# Designing a minibinder for a Myroides DUF4296 protein

The target is a DUF4296 domain-containing protein from Myroides.

Target sequence: MQKYIYLLTIVVFMIFSGCNESIDTPNNKREVSLFTKTEIDSLLTVYDKHANNYSNLYKKALYGDKNALKSYSDLMLEINVLDNKLQHLINQNKIASNQLKKYMNLKKKFTQ

Starting binder: NEEDDEELSEAEQRSLKRFIRRNKRELKKLAKRFGISPKEFEKMIKELDEGKISPHKVLRRLLKRAQRAVAAANQ

Backbone model:
Amino acid sequence: MQKYIYLLTIVVFMIFSGCNESIDTPNNKREVSLFTKTEIDSLLTVYDKHANNYSNLYKKALYGDKNALKSYSDLMLEINVLDNKLQHLINQNKIASNQLKKYMNLKKKFTQ
Amino acid sequence: NEEDDEELSEAEQRSLKRFIRRNKRELKKLAKRFGISPKEFEKMIKELDEGKISPHKVLRRLLKRAQRAVAAANQ
Repeated sequence: MQKYIYLLTIVVFMIFSGCNESIDTPNNKREVSLFTKTEIDSLLTVYDKHANNYSNLYKKALYGDKNALKSYSDLMLEINVLDNKLQHLINQNKIASNQLKKYMNLKKKFTQ
Repeated sequence: NEEDDEELSEAEQRSLKRFIRRNKRELKKLAKRFGISPKEFEKMIKELDEGKISPHKVLRRLLKRAQRAVAAANQ
């Protein structure tokens, strides 16, 4: 069980290490990969903020807070946009395994 | 699923019912977005007016439908 996790991690690490240590290769692929990783981290940061605000807005809206109801609605729109962007990046195979794990954990917060 | 047992006072229930009626159009838009048809929403409002459903339960159904929609899209 533990050895399968290490094997998967080693393979991913070897691939990224090869790209990162090619000093004389074109920086466009490495720079694009780093830019995409930064973009995904930024999207996950916003997602995390919404997931943390969600339960408070839910409680307030449930008890008739009009501003919370509006903010809840706006939050759901923004989550939908973030989901679409992140799913697109996943389909392009541009997300690292740790980023995907974070995304899946954040999505679970909205079902609880 | 009877968390309605965390009871609002009679005054709080009347205030929440008024909130729902005052914001009916916005709640109807929210309901539609969460997959509750305008017909289903109007039925909930009718049941609320007849005293068959608490105002707290109306709002809970709306807000919980959004959670279920997100969960269902990702299975």

All structures and binding outcomes here are computed predictions, not measurements.

## Round 1

Q: What do Glu26Met and Ala71Leu do to the starting binder?

A: The pair is favored by the calculation and becomes the parent, the design on which further substitutions are made. In the binder's first helix, Glu26 has no steady contact, whereas Met26 lies against target Lys66 and Lys70. In its third helix, Leu71 keeps alanine's contact with target Thr111 and adds Phe110. Either or both may help by burying more nonpolar surface.

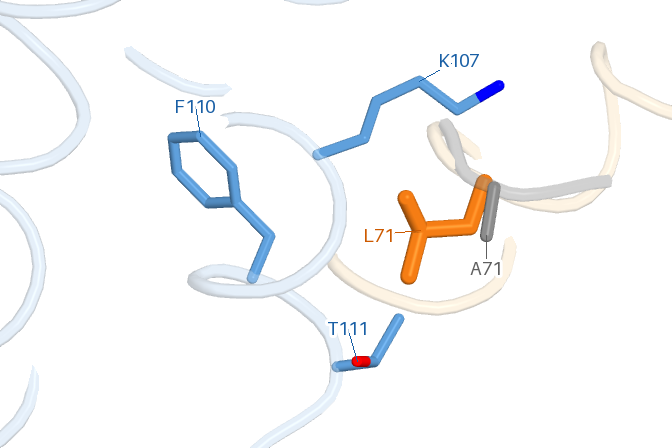
Ala71Leu near target Lys107, Phe110 and Thr111, with the old side chain gray, the new one orange and target residues blue. Here and below, any dashes link polar atoms that lie close in one sampled model; the discussion ignores those that don't recur across predictions.

## Round 2

Q: How do Phe19Asp and Arg60Ser fare?

A: They are far inferior by the score. The binder's Phe19 ring covers target Gly64, Lys66 and Leu69, while aspartate keeps only Lys66, forming a salt bridge. Binder Ser60 largely gives up arginine's contact with target Leu62. The new charge pair apparently cannot repay the lost packing.

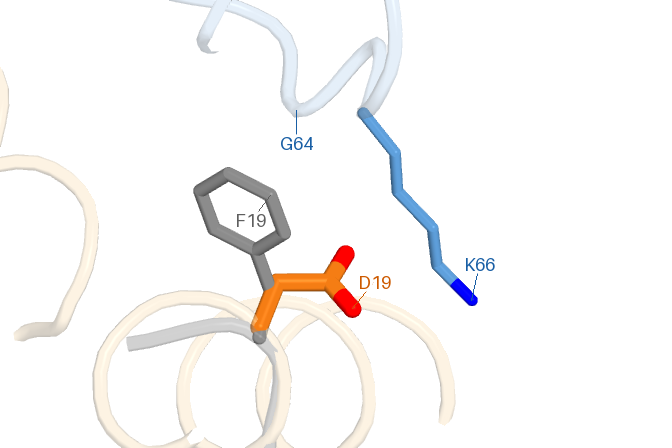
Phe19Asp beside target Gly64 and Lys66.

## Round 3

Q: What about Phe19Leu with Arg60Glu?

A: The calculation strongly disfavors them, and the binder cannot be placed reliably. Leucine may be too small to replace the ring, or glutamate may be a poor neighbor for the target's nonpolar Leu62.

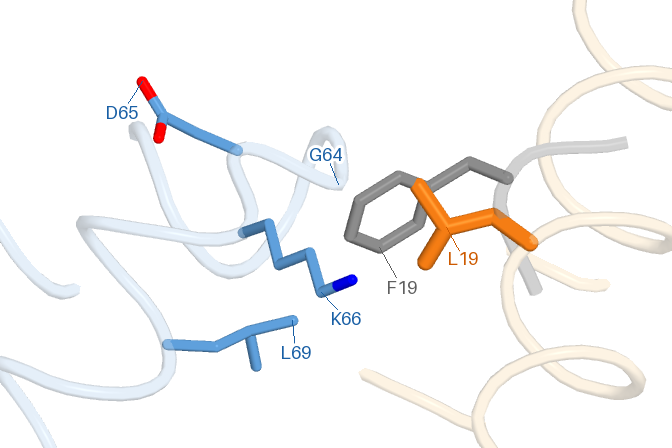
Phe19Leu with target Gly64, Asp65, Lys66 and Leu69.

## Round 4

Q: What follows from Leu63Val and Val70Ser?

A: The variant is far inferior by the score, with no dependable binding arrangement. In the parent, binder Leu63 nestles among target Tyr58, Ala61, Leu62 and Tyr72, and binder Val70 meets target Met76, Ile79 and Asn80. Shortening one and making the other polar probably weakens these largely hydrophobic contacts.

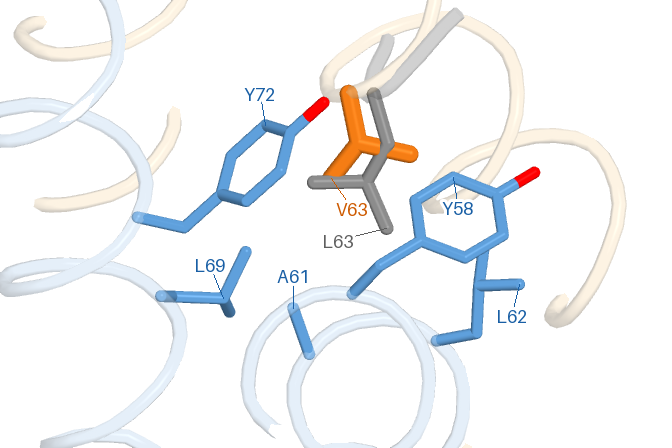
Leu63Val among target Tyr58, Ala61, Leu62, Leu69 and Tyr72.

## Round 5

Q: How do Met26Asp and Leu71Ala compare with the parent?

A: The calculation disfavors them. Binder Asp26 only grazes target Lys66 and leaves Lys70, despite its complementary charge, while binder Ala71 loses target Phe110. This mirrors round 1 and suggests that nonpolar reach matters at one or both positions.

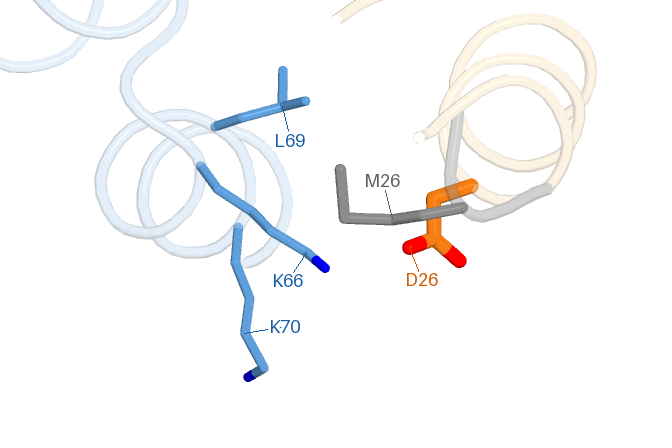
Met26Asp near target Lys66, Leu69 and Lys70.

## Round 6

Q: What happens with Ala66Gly, Gln67Val and Ala73Pro?

A: The score is about level, and the parent stays. Binder Val67 gives up glutamine's hydrogen bond to the target's Phe110 backbone but rests against Tyr54 and Phe110, possibly an even trade. The binder's two alanines have only marginal contacts to lose.

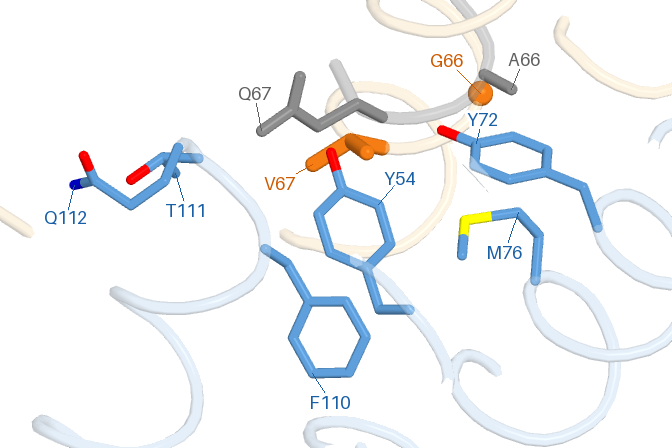
Gln67Val and Ala66Gly near target Tyr54, Tyr72, Met76 and Phe110.

## Round 7

Q: What is the effect of Leu8Ile and Val70Ile?

A: The calculation has no real preference, so neither is kept. In a binder loop, Ile8 loosens leucine's contact with target Tyr63. Binder Ile70 retains target Met76 and Ile79 but loses Asn80, so its extra carbon finds no new partner here.

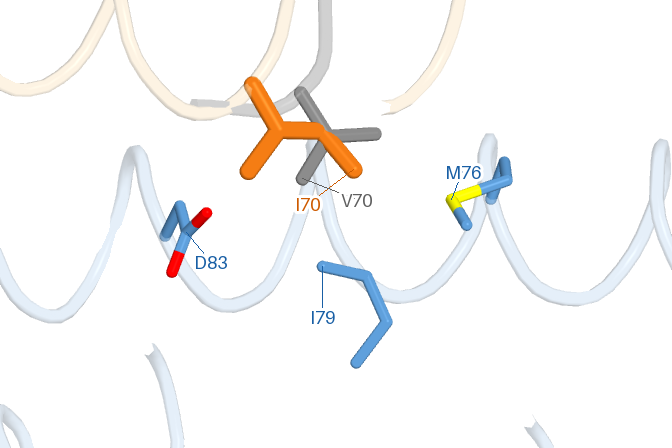
Val70Ile beside target Met76, Ile79 and Asp83.

## Round 8

Q: Where do Phe34Asn and Leu63Ile lead?

A: They are heavily disfavored by the calculation, which finds no trustworthy pose. Asn34 removes the binder ring that lies on target Ser73, Met76 and Leu77. Binder Ile63, like valine, branches close to the backbone and may fit leucine's site poorly, though either substitution could be responsible.

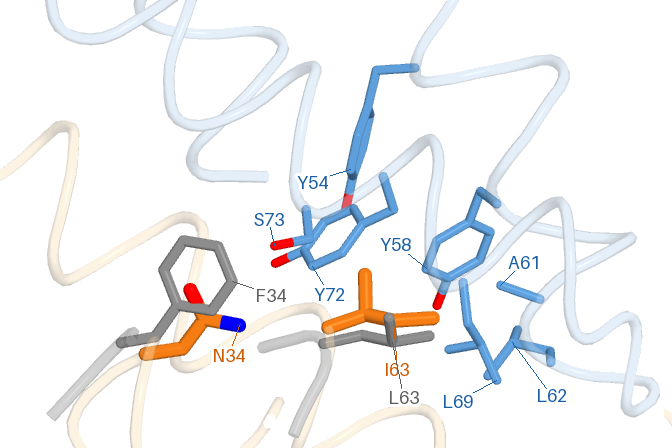
Leu63Ile and Phe34Asn near target Tyr58, Leu62, Tyr72 and Ser73.

## Round 9

Q: What do Leu30Ile and Ala69Met bring?

A: The result is superior by the score and becomes the parent. Binder residue 30 shifts from target Leu69 to Ser73, and binder Met69 brushes target Asn80, where alanine has no steady contact. Binder Ala66 also settles onto target Tyr72 and Met76, so the gain may reflect a snugger overall fit.

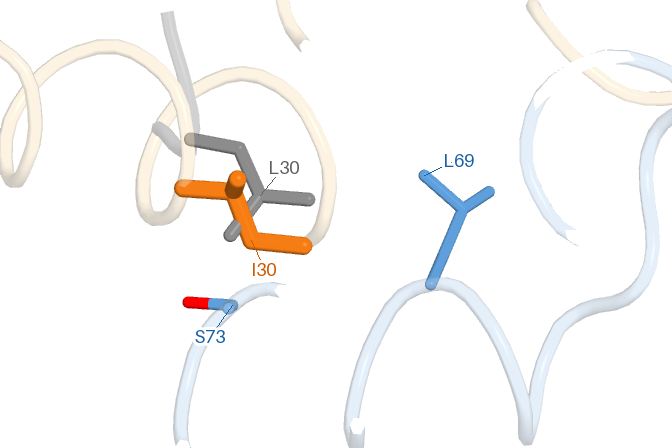
Leu30Ile beside target Leu69 and Ser73.

## Round 10

Q: How does the binder respond to Leu59Phe, Gln67Met and Val70Ala?

A: This set is inferior by the score. Binder Phe59 extends from target Leu62 to Gly64 and Leu69. Binder Met67 packs on target Tyr54, Met76 and Phe110, but loses glutamine's hydrogen bonds to Tyr54 and the Phe110 backbone. Binder Ala70 trades target Ile79 for Asn80, and binder Leu71 leaves target Thr111. The losses seem to outweigh the added packing.

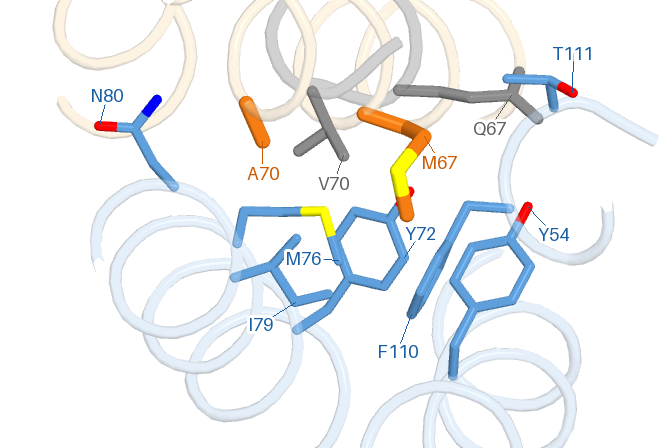
Gln67Met and Val70Ala near target Tyr54, Met76, Ile79, Asn80 and Phe110.

## Round 11

Q: What comes of Arg22Glu, Lys64Arg and Val70Ile?

A: The calculation favors the trio, making it the parent. Binder Arg64 packs against target Tyr58 and hydrogen-bonds to it, where lysine hardly touches. Binder Ile70 keeps target Met76 and Ile79 and adds Asn80, Asp83, Phe110 and a backbone hydrogen bond to Lys107. Binder residue 22 has no steady contact either way. Since Val70Ile brings no gain alongside Leu8Ile in round 7, any benefit may depend on its surroundings.

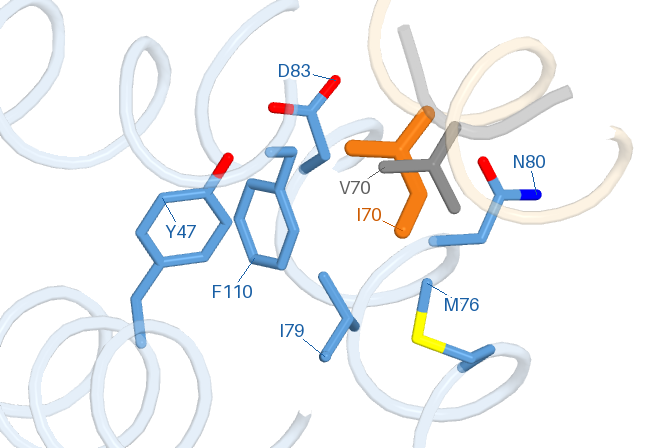
Val70Ile among target Met76, Ile79, Asn80, Asp83 and Phe110.

## Round 12

Q: How do Phe19Ser and Ala73Leu perform?

A: By the score, they are far inferior. Binder Ser19 only skims target Gly64, and the hydrogen bond from binder Asn23 to target Lys66 disappears. Binder residue 73 stays peripheral, near target Asn84 and Gln87, so the missing ring is the likelier cause.

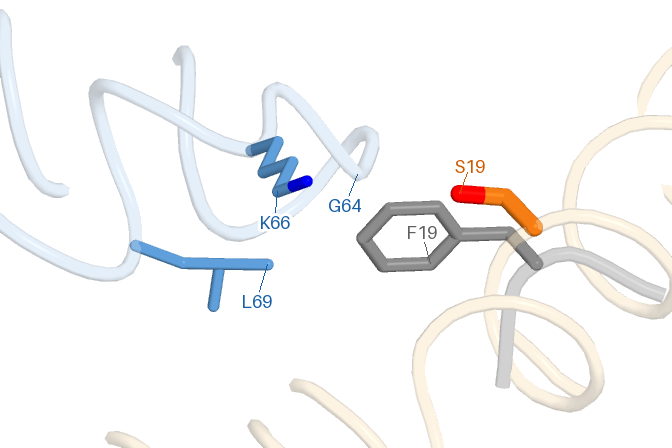
Phe19Ser with target Gly64, Lys66 and Leu69.

## Round 13

Q: What changes with Lys24Pro and Lys39Glu?

A: The score hardly moves, and the parent stands. Neither binder position, in the first and second helices respectively, steadily touches the target before or after. That may explain the tolerance, although proline often strains a helix.

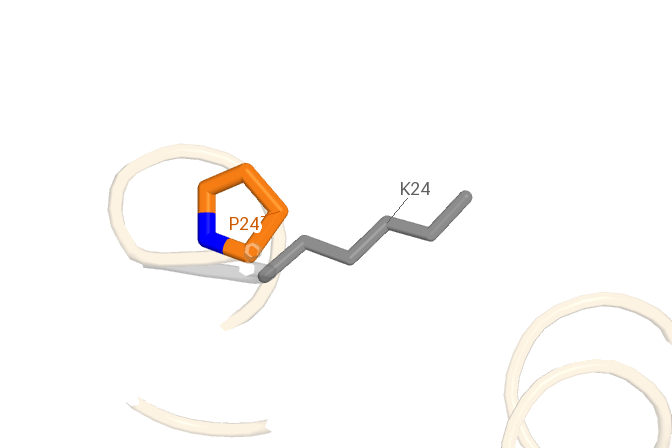
Lys24Pro, with no target residue close enough to draw.

## Round 14

Q: What is the outcome of Phe19Leu with Ile70Asn?

A: The pair is strongly disfavored by the calculation, and the binder's placement becomes uncertain. The ring is gone again, and a polar amide replaces the isoleucine that meets target Met76, Ile79 and Phe110. Either loss could unseat the binder.

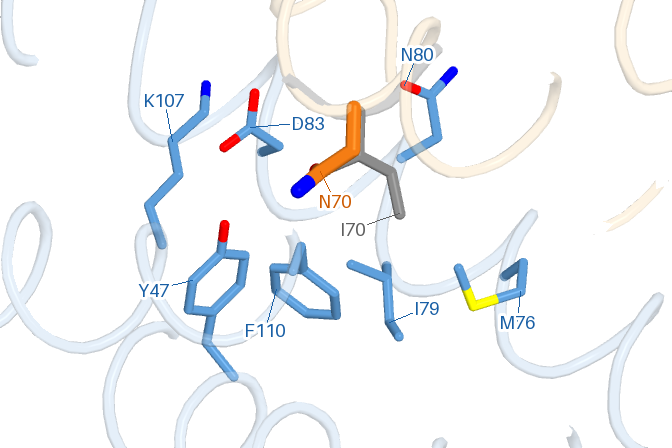
Ile70Asn, overlaid on the parent's pose, near target Met76, Ile79 and Phe110.

## Round 15

Q: How do Met69Gln and Ile70Val turn out?

A: They are inferior by the score. Binder Gln69 loses methionine's contact with target Asn80. Binder Val70 retains target Met76, Ile79 and Phe110 but leaves Asn80 and Asp83. Both substitutions thus uncover the same part of the target, a plausible reason for the decline.

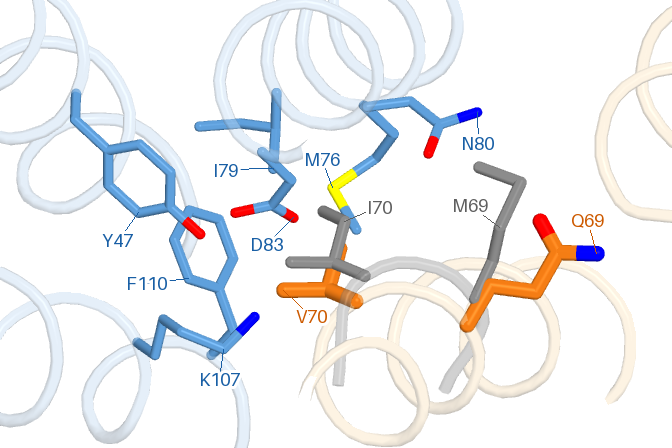
Ile70Val and Met69Gln near target Met76, Ile79, Asn80 and Asp83.

## Round 16

Q: What do Phe34Thr and Arg64Pro produce?

A: The calculation disfavors them by a wide margin, and the pose shifts. Binder Thr34 barely reaches target Met76, whereas phenylalanine covers Tyr72, Ser73 and Met76. Binder Pro64 loses target Tyr58 and may distort the third helix. Its new backbone hydrogen bonds to target Tyr54 and Tyr72 evidently do not compensate.

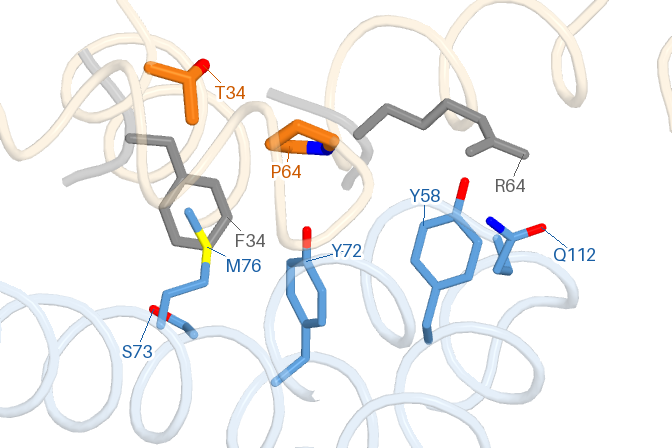
Arg64Pro and Phe34Thr near target Tyr58, Tyr72, Ser73 and Met76.

## Round 17

Q: What results from Arg33His, Ile70Tyr and Leu71Ile?

A: The combination is far inferior by the score. Binder His33 keeps target Leu77 but loses arginine's salt bridge to Asp74 and hydrogen bond to Ser73. Binder Tyr70 reaches target Leu77 and abandons Ile79, Asp83 and Phe110, suggesting that the ring is too bulky for isoleucine's site. Binder Ile71 exchanges target Thr111 for Met76.

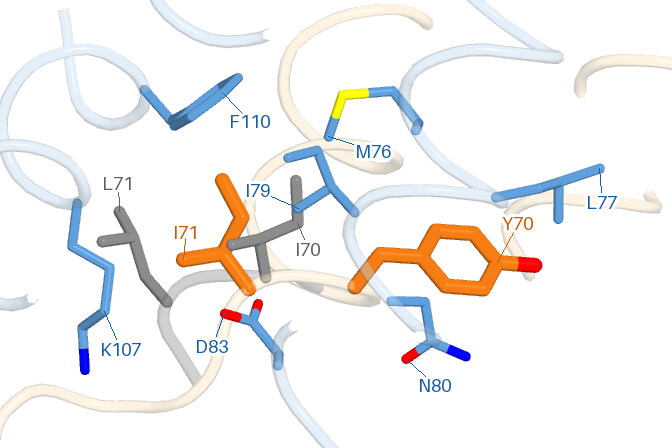
Ile70Tyr and Leu71Ile near target Met76, Leu77, Ile79 and Phe110.

## Round 18

Q: What do Glu6Asp and Ala72Gly do?

A: The calculation rates them about equal to the parent, which is retained. Neither the binder's loop position 6 nor its helical position 72 has a steady target contact before or after, consistent with the flat result.

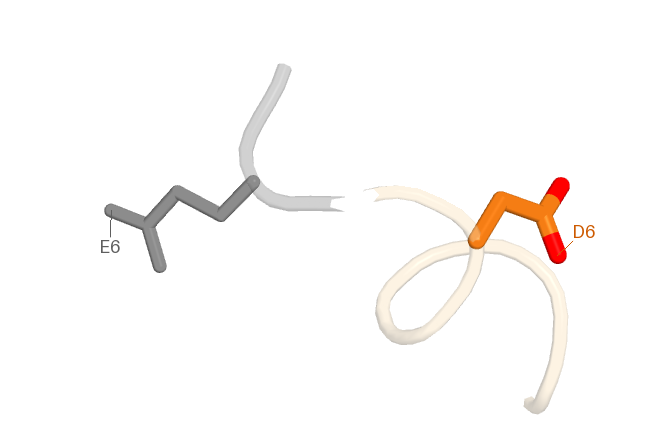
Glu6Asp, with no target residue within drawing range.

## The best design

The round 11 design is best overall, and far superior to the start by the score. It carries Arg22Glu, Glu26Met, Leu30Ile, Lys64Arg, Ala69Met, Val70Ile and Ala71Leu, and its interface is predicted with confidence.

Final binder: NEEDDEELSEAEQRSLKRFIRENKRMLKKIAKRFGISPKEFEKMIKELDEGKISPHKVLRRLLRRAQRMILAANQ

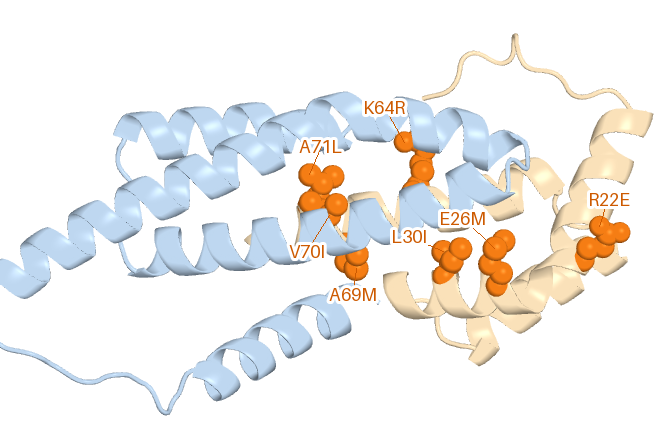
The final complex, with the target pale blue, the binder pale orange and side chains that differ from the start as orange spheres.

## What this target wants

The predictions favor broad nonpolar packing from the binder's first and third helices, though no substitution is tested alone. In the first helix, they favor phenylalanine at 19, over target Gly64, Lys66 and Leu69, and at 34, over target Tyr72, Ser73 and Met76. Binder Met26 and Ile30 fill in between, and Arg33 pairs with target Asp74.

In the third helix, they favor Leu63 against target Tyr58, Leu62 and Tyr72. They also favor medium-sized hydrophobic side chains at binder positions 69 to 71: methionine by target Asn80, isoleucine on Met76 and Ile79, and leucine on Phe110 and Thr111. Binder Arg64 and Gln67 supply hydrogen bonds to target Tyr58 and Tyr54, although valine at 67 is tolerated in one combination.

The calculation disfavors variants that remove either phenylalanine, put valine or isoleucine at binder position 63, replace Arg60 with serine or glutamate, or make position 70 tiny, polar or aromatic. It also argues against trading packing for an aspartate beside the target's lysines.